Scientist: The target is bacterial ribose 5-phosphate isomerase B.

Target sequence: MKVVIGADHAGYVLKENIKTYLNAKDIAFTDIGTFKEESVDYPEFAYKVGNAILKEEADMGILICGTGIGMSISANKIKGIRAALVHNKETAELSRLHNNANVLCIGSRQTEKDTALELLDAWLNTSFEGGRHEKRIDLINKLTGL

Starting minibinder: MSFREQFADLLGQVMKAAVELPDKEMAALILGHTRDSLANATGVALRKIARVRREHPGDEELIREVIREQESNTLSVLRIALDVLEMKQ

The predicted pose of the binder on its target:
């Protein structure tokens, strides 16, 4: 499994904590920025994370901003990307089980570090259930053209 | 192309793009994070190899799979780094 991770200024510190976690768990990652704690335009990072997945340069993505909402909206405009804004372990698991989310969105101002690492661990270790959920994902793609 | 040829080609492109970037501080930051991502890929592979030798002694095909995964991860890091450098041009 290889992960691509991006964050805006508000998510920078949490991104660095997540990279330490990924390394400790023997998960390969690529960090696409931001690379310092300065104001940037978050849609660029959503685009780069989504594009890395579409090019098969990563299996899954992590996007972090202040609330996670902007990252989720931006990533979900990209064909083939299913971004889930997640707040706790349960929604992390369900986003994998039922929605086959390939991008995790976290709000750094809404989620404490230890909670973010816990939900990330659950998300990374939960598999898509398939079955009836696959038909619903296919319908999303059909109706949106994405 | 072999892994060695792809690596040399991508690394050359990354270095050229970094040298040509006017913002030298940003180029250094991007290369630093690229190095960290490459070190992560290498570290993951080494720890997986150690686990395979402990849990599946003598399974050399499983070792070769870990190496192929590391090579793929390495090329992906370089391709993504090149995209990031090109975005900053």
């Amino acid at each position: 499994m290889k992960v691509v991770i991006g964050a805006d200024h508000a998510g920078y510190v949490l991104k660095e904590n997540i990279k330490t976690y990924l390394n400790a768990k023997d998960i390969a990652f690529t960090d696409i920025g931001t690379f310092k704690e300065e104001s940037v335009d978050y849609p660029e990072f959503a685009y780069k994370v989504g594009n890395a997945i579409l090019k098969e340069e990563a299996d899954m993505g992590i996007l972090i901003c202040g609330t996670g909402i902007g990252m989720s909206i931006s990533a979900n405009k990209i064909k083939g990307i299913r971004a889930a804004l997640v707040h706790n372990k349960e929604t992390a698991e369900l986003s994998r089980l039922h929605n086959n989310a390939n991008v995790l969105c976290i709000g750094s101002r809404q989620t404490e570090k230890d909670t973010a690492l816990e939900l990330l661990d659950a998300w990374l270790n939960t598999s898509f259930e398939g079955g009836r959920h696959e038909k619903r994902i296919d319908l999303i793609n059909k109706l949106t053209g994405l | 192309m072999s892994f060695r040829e792809q690596f040399a080609d991508l690394l050359g492109q990354v270095m050229k793009a970094a040298v040509e970037l006017p913002d030298k501080e940003m180029a250094a930051l991007i290369l630093g994070h690229t190095r960290d991502s490459l070190a992560n890929a290498t570290g993951v592979a080494l720890r997986k190899i150690a686990r395979v030798r402990r849990e599946h002694p003598g399974d050399e095909e499983l070792i070769r799979e870990v190496i192929r995964e590391q090579e793929s991860n390495t090329l992906s890091v370089l391709r993504i780094a090149l995209d990031v450098l090109e975005m900053k041009q």

Colleague: All structures and binding effects here are computed predictions, not measurements.

Scientist: The binder's Asn40 hydrogen-bonds to the target's Asn23 and the backbone of Ile27 and Phe29, and rests against Phe29. Judge asparagine 40 to glutamine: does binding drop?

Colleague: Yes, predicted binding drops. Glutamine keeps those contacts, but the binder's His33 loses its hydrogen bond to target Asp31. The longer side chain may nudge their shared helix out of place.

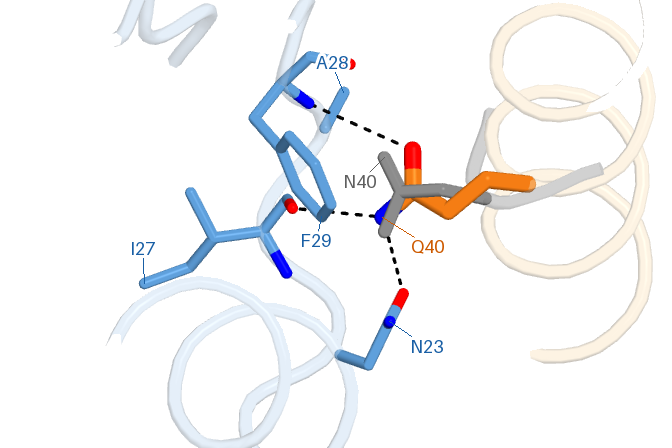
Asparagine 40 to glutamine, old side chain gray and new orange, with target Asn23, Ile27, Ala28 and Phe29 in blue. Throughout, dashed lines are the polar contacts of just the one model drawn; the discussion ignores those that don't recur across predictions.

Scientist: Also on the binder's second helix, Val44 touches target Asp26. Is valine 44 to isoleucine tolerated without loss of affinity?

Colleague: No, modeled affinity falls. Isoleucine reaches target Ile27 and Ala28 as well, so its extra bulk may crowd that loop.

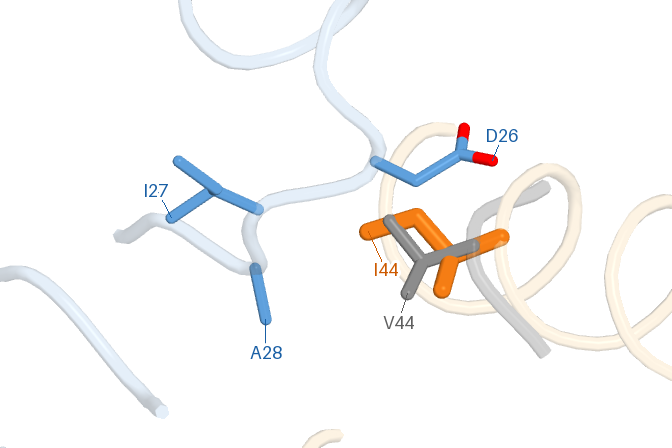
Valine 44 to isoleucine, with target Asp26, Ile27 and Ala28.

Scientist: The binder's Ser37 hydrogen-bonds to the backbone of target Asp31. Does serine 37 to phenylalanine make the binder stickier?

Colleague: No, it is predicted to be far less sticky. No reliable bound arrangement emerges, perhaps because a ring cannot fit where serine approaches the target's strand.

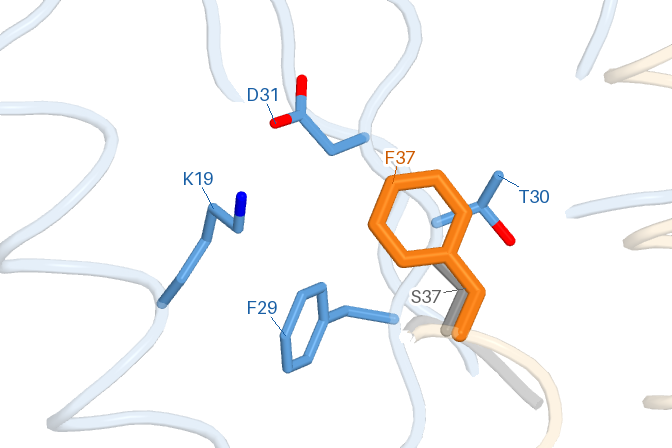
Serine 37 to phenylalanine, with target Lys19, Phe29, Thr30 and Asp31.

Scientist: Serine 37 to tyrosine replaces the same backbone-bonding residue but retains a hydroxyl. Does this candidate lose affinity?

Colleague: Yes, computed affinity falls sharply, and again the binder cannot be placed with confidence. Tyrosine probably has the same size problem, with its hydroxyl too far out to replace serine's.

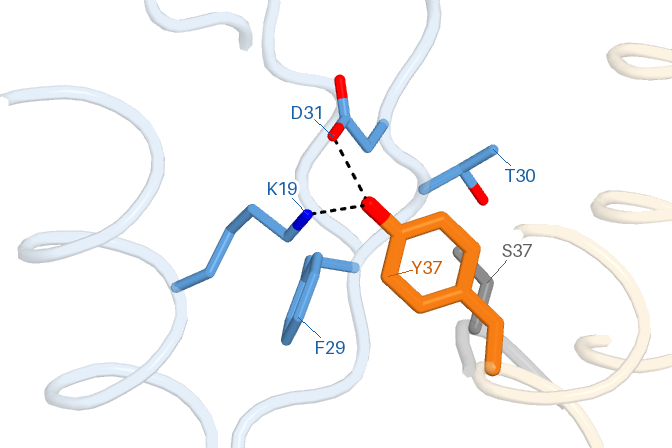
Serine 37 to tyrosine, with target Lys19, Phe29, Thr30 and Asp31.

Scientist: Still on the starting binder, Lys88 in the third helix has no lasting target contact. Judge lysine 88 to glutamate: does binding drop?

Colleague: No, predicted binding climbs, and this becomes the running best. Glutamate forms a salt bridge with target Lys48, which likely outweighs repulsion from target Glu44 nearby. The binder's Asp83 also settles against target Lys55, and its Met87 trades target Glu44 for Asn51.

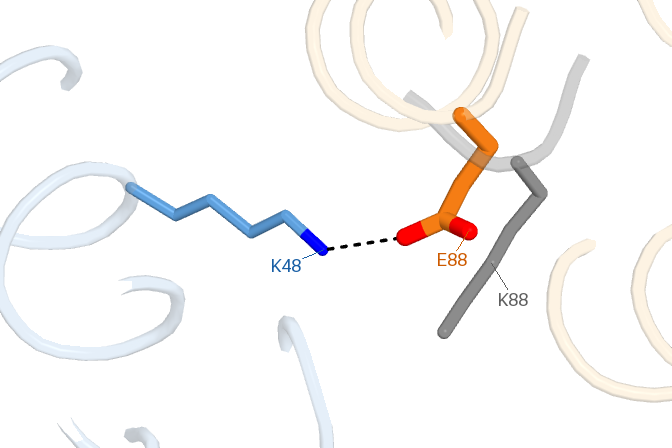
Lysine 88 to glutamate, with target Lys48.

Scientist: Val19, in the binder's first helix, makes no consistent contact with the target. Is valine 19 to alanine tolerated?

Colleague: Yes, and modeled affinity even improves, so Ala19 joins Glu88 in the running best. Alanine doesn't engage the target either, so the contacts leave this gain unexplained.

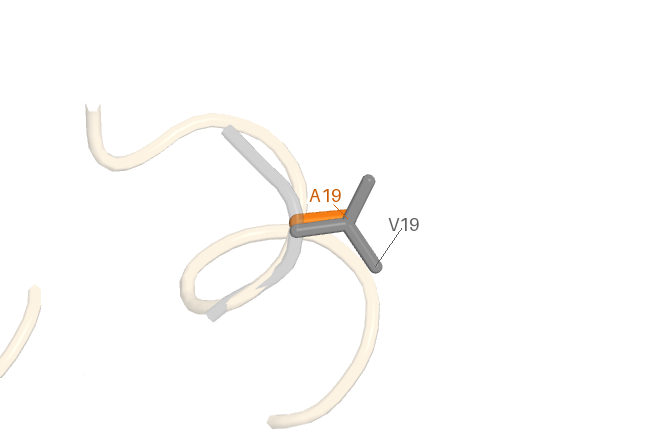
Valine 19 to alanine, with no target residue close enough to draw.

Scientist: In the second helix, the binder's His33 hydrogen-bonds to target Asp31 and touches Phe35. Does histidine 33 to tyrosine make it stickier?

Colleague: Yes, far stickier by prediction, and the running best now includes Tyr33. It lies along the target's Asp31, Gly33, Thr34 and Phe35 and hydrogen-bonds to the Thr34 backbone. A broad ring with a polar tip seems to suit this loop, where glycine leaves the backbone accessible.

Elsewhere, binder Met26 meets target Phe35, while binder Leu29 leaves target Lys36. Binder Asp36 gains a salt bridge to target Lys19, though it nears the target's like-charged Glu16.

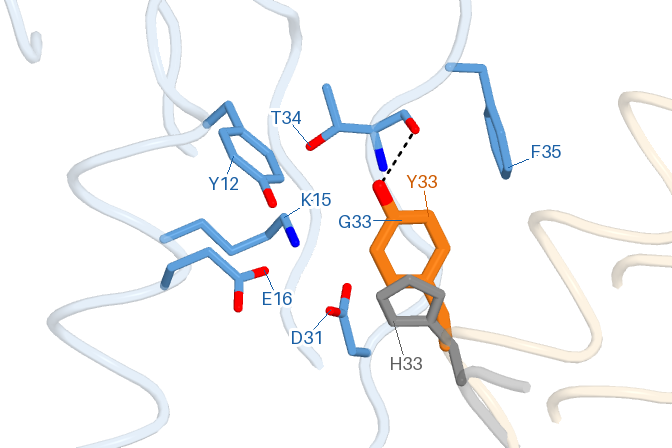
Histidine 33 to tyrosine, with target residues including Asp31, Gly33, Thr34 and Phe35.

Scientist: The binder's Val84, in the third helix, sits against target Ile32 and Lys48. Does valine 84 to isoleucine cost affinity?

Colleague: No, predicted affinity is preserved, and the running best stays. Isoleucine touches the same residues, so its extra carbon apparently adds little.

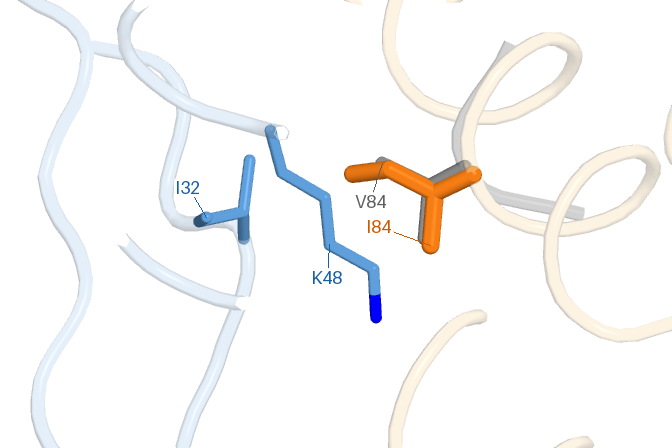
Valine 84 to isoleucine, with target Ile32 and Lys48.

Scientist: Judge valine 84 to aspartate, at that same contact with target Ile32 and Lys48: does binding drop?

Colleague: No, computed binding holds steady, and valine remains. Aspartate touches only Lys48, and binder Met87 parts from target Asn51. Hydrophobic packing at position 84 seems dispensable.

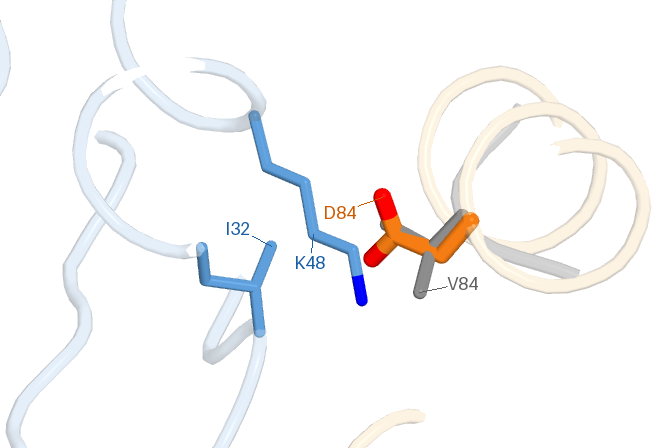
Valine 84 to aspartate, with target Ile32 and Lys48.

Scientist: In the running best, Val44 still touches target Asp26. Is valine 44 to isoleucine tolerated in this background?

Colleague: No, predicted affinity is lost here too. Isoleucine again adds target Ile27 and Ala28, but hydrogen bonds disappear from binder Asn40 to the target's Ile27 backbone and from binder Ser72 to target Lys2. Binder Arg47 also packs less closely against target Asp26. Crowding remains a plausible cause.

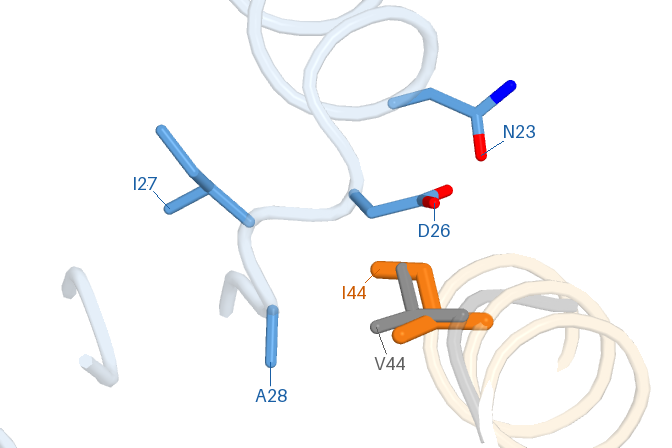
Valine 44 to isoleucine, with target Asn23, Asp26, Ile27 and Ala28.

Scientist: The binder's Asp83 leans on target Lys55 and forms a salt bridge with it. Does aspartate 83 to glutamate make it stickier?

Colleague: No, it is modeled as about equally sticky, so aspartate stays. Glutamate keeps those interactions and adds a hydrogen bond to target Asn51, perhaps offset by the cost of ordering a longer side chain.

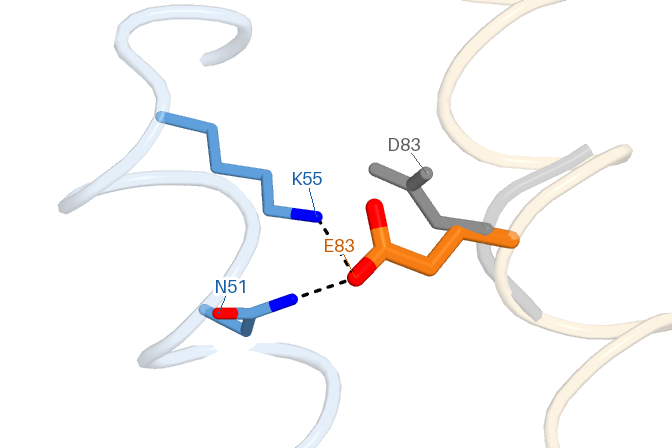
Aspartate 83 to glutamate, with target Asn51 and Lys55.

Scientist: The binder's Tyr33 covers target Asp31 and the loop from Gly33 to Phe35. Does the tyrosine 33 to lysine candidate lose affinity?

Colleague: Yes, a loss is predicted. Lysine forms salt bridges with target Glu16 and Asp31, but abandons the loop and sits near the target's positive Lys15 and Lys19. Binder Asp36 also loses its bridge to that Lys19. Charge pairing in this mixed patch apparently cannot replace the ring's fit.

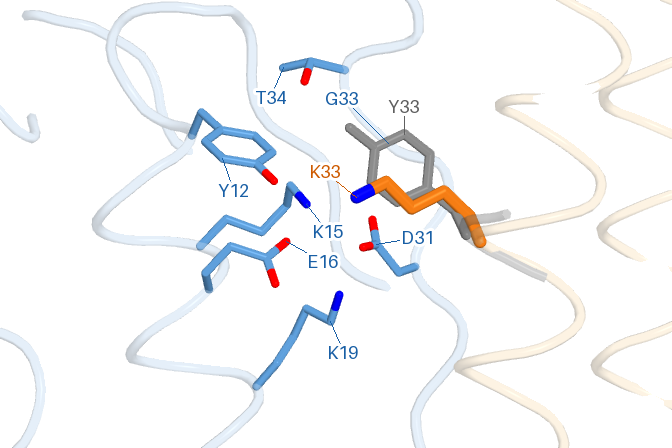
Tyrosine 33 to lysine, with target residues including Lys15, Glu16, Lys19 and Asp31.

Scientist: One helical turn away, the binder's Ile30 touches target Phe35. Judge isoleucine 30 to valine: does binding drop?

Colleague: No, it is expected to hold steady, and isoleucine stays. Valine still reaches that ring, so a smaller hydrophobic side chain seems sufficient.

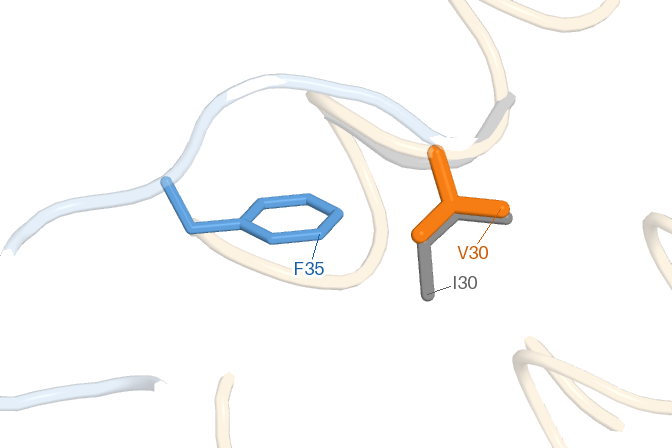
Isoleucine 30 to valine, with target Phe35.

Scientist: The binder's Leu29 now rests on target Phe35 too. Is leucine 29 to glutamine tolerated?

Colleague: Yes, with predicted affinity about the same and the running best unchanged. Glutamine keeps the contact, suggesting that this position needn't be strictly hydrophobic.

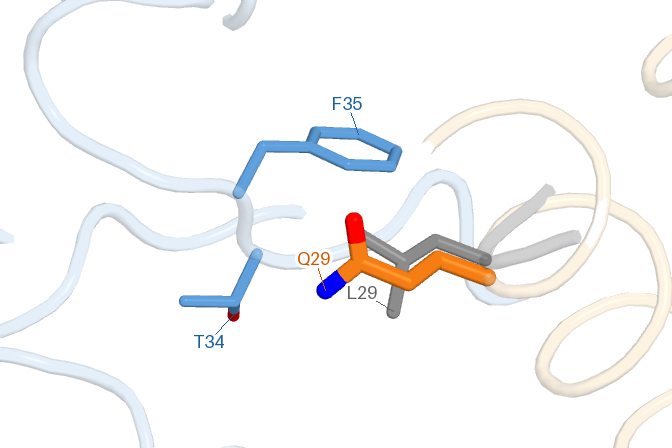
Leucine 29 to glutamine, with target Thr34 and Phe35.

Scientist: Near the binder's end, Met87 lies against Tyr47, Lys48 and Asn51 on a target helix. Does methionine 87 to tyrosine make it stickier?

Colleague: No, about equally sticky by prediction, so methionine remains. Tyrosine keeps target Tyr47 and Lys48 but leaves Asn51 to touch and hydrogen-bond with Glu44, apparently an even trade.

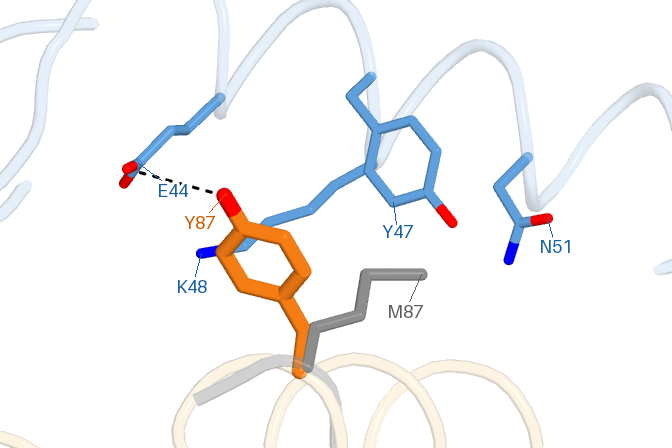
Methionine 87 to tyrosine, with target Glu44, Tyr47, Lys48 and Asn51.

Scientist: The binder's Asn40 still hydrogen-bonds to target Asn23 and the backbone of Ile27 and Phe29. Does asparagine 40 to isoleucine cost affinity?

Colleague: Yes, computed affinity falls. Isoleucine touches target Asn23 and Phe29, but its side chain cannot hydrogen-bond. Binder Asp23 gains a salt bridge to target Lys36 and binder Ile80 reaches target Val4, while binder Ile30 and Tyr33 lose packing against target Phe35 and Thr34, respectively. Together with glutamine's result, this suggests that both the amide and its reach matter.

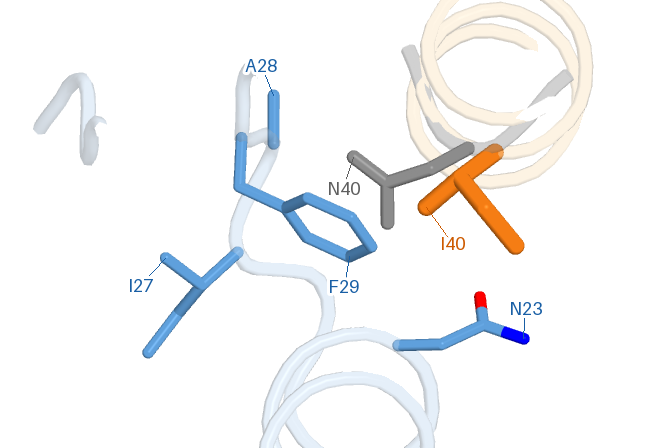
Asparagine 40 to isoleucine, with target Asn23, Ile27, Ala28 and Phe29.

Scientist: Which candidate is best overall?

Colleague: The one combining lysine 88 to glutamate, valine 19 to alanine and histidine 33 to tyrosine. It is predicted to bind far better than the start, with a confidently modeled interface.

Its sequence: MSFREQFADLLGQVMKAAAELPDKEMAALILGYTRDSLANATGVALRKIARVRREHPGDEELIREVIREQESNTLSVLRIALDVLEMEQ

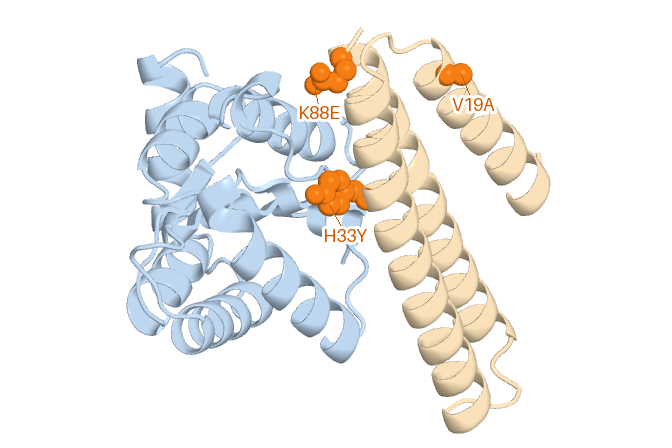
The final complex, target pale blue and binder pale orange, with side chains that differ from the start as orange spheres.

Scientist: What does this target want from a binder?

Colleague: The predictions favor a second helix that hydrogen-bonds to the target's backbone through tyrosine at 33, a small serine at 37 and asparagine at 40, with a compact valine at 44. They also favor glutamate at binder position 88, facing target Lys48, and, for unclear reasons, alanine at 19.

Other modeled contacts go untested: binder Arg47 and Arg51 pair with target Asp26, binder Arg79 pairs with target Glu57, and binder Ile80 rests on target Thr30 and Ala52. Binder positions 29, 30, 83, 84 and 87 accept the alternatives tried.

The predictions disfavor aromatic bulk at 37, lysine at 33, glutamine or isoleucine at 40, and isoleucine at 44, even though that last edit touches more of the target.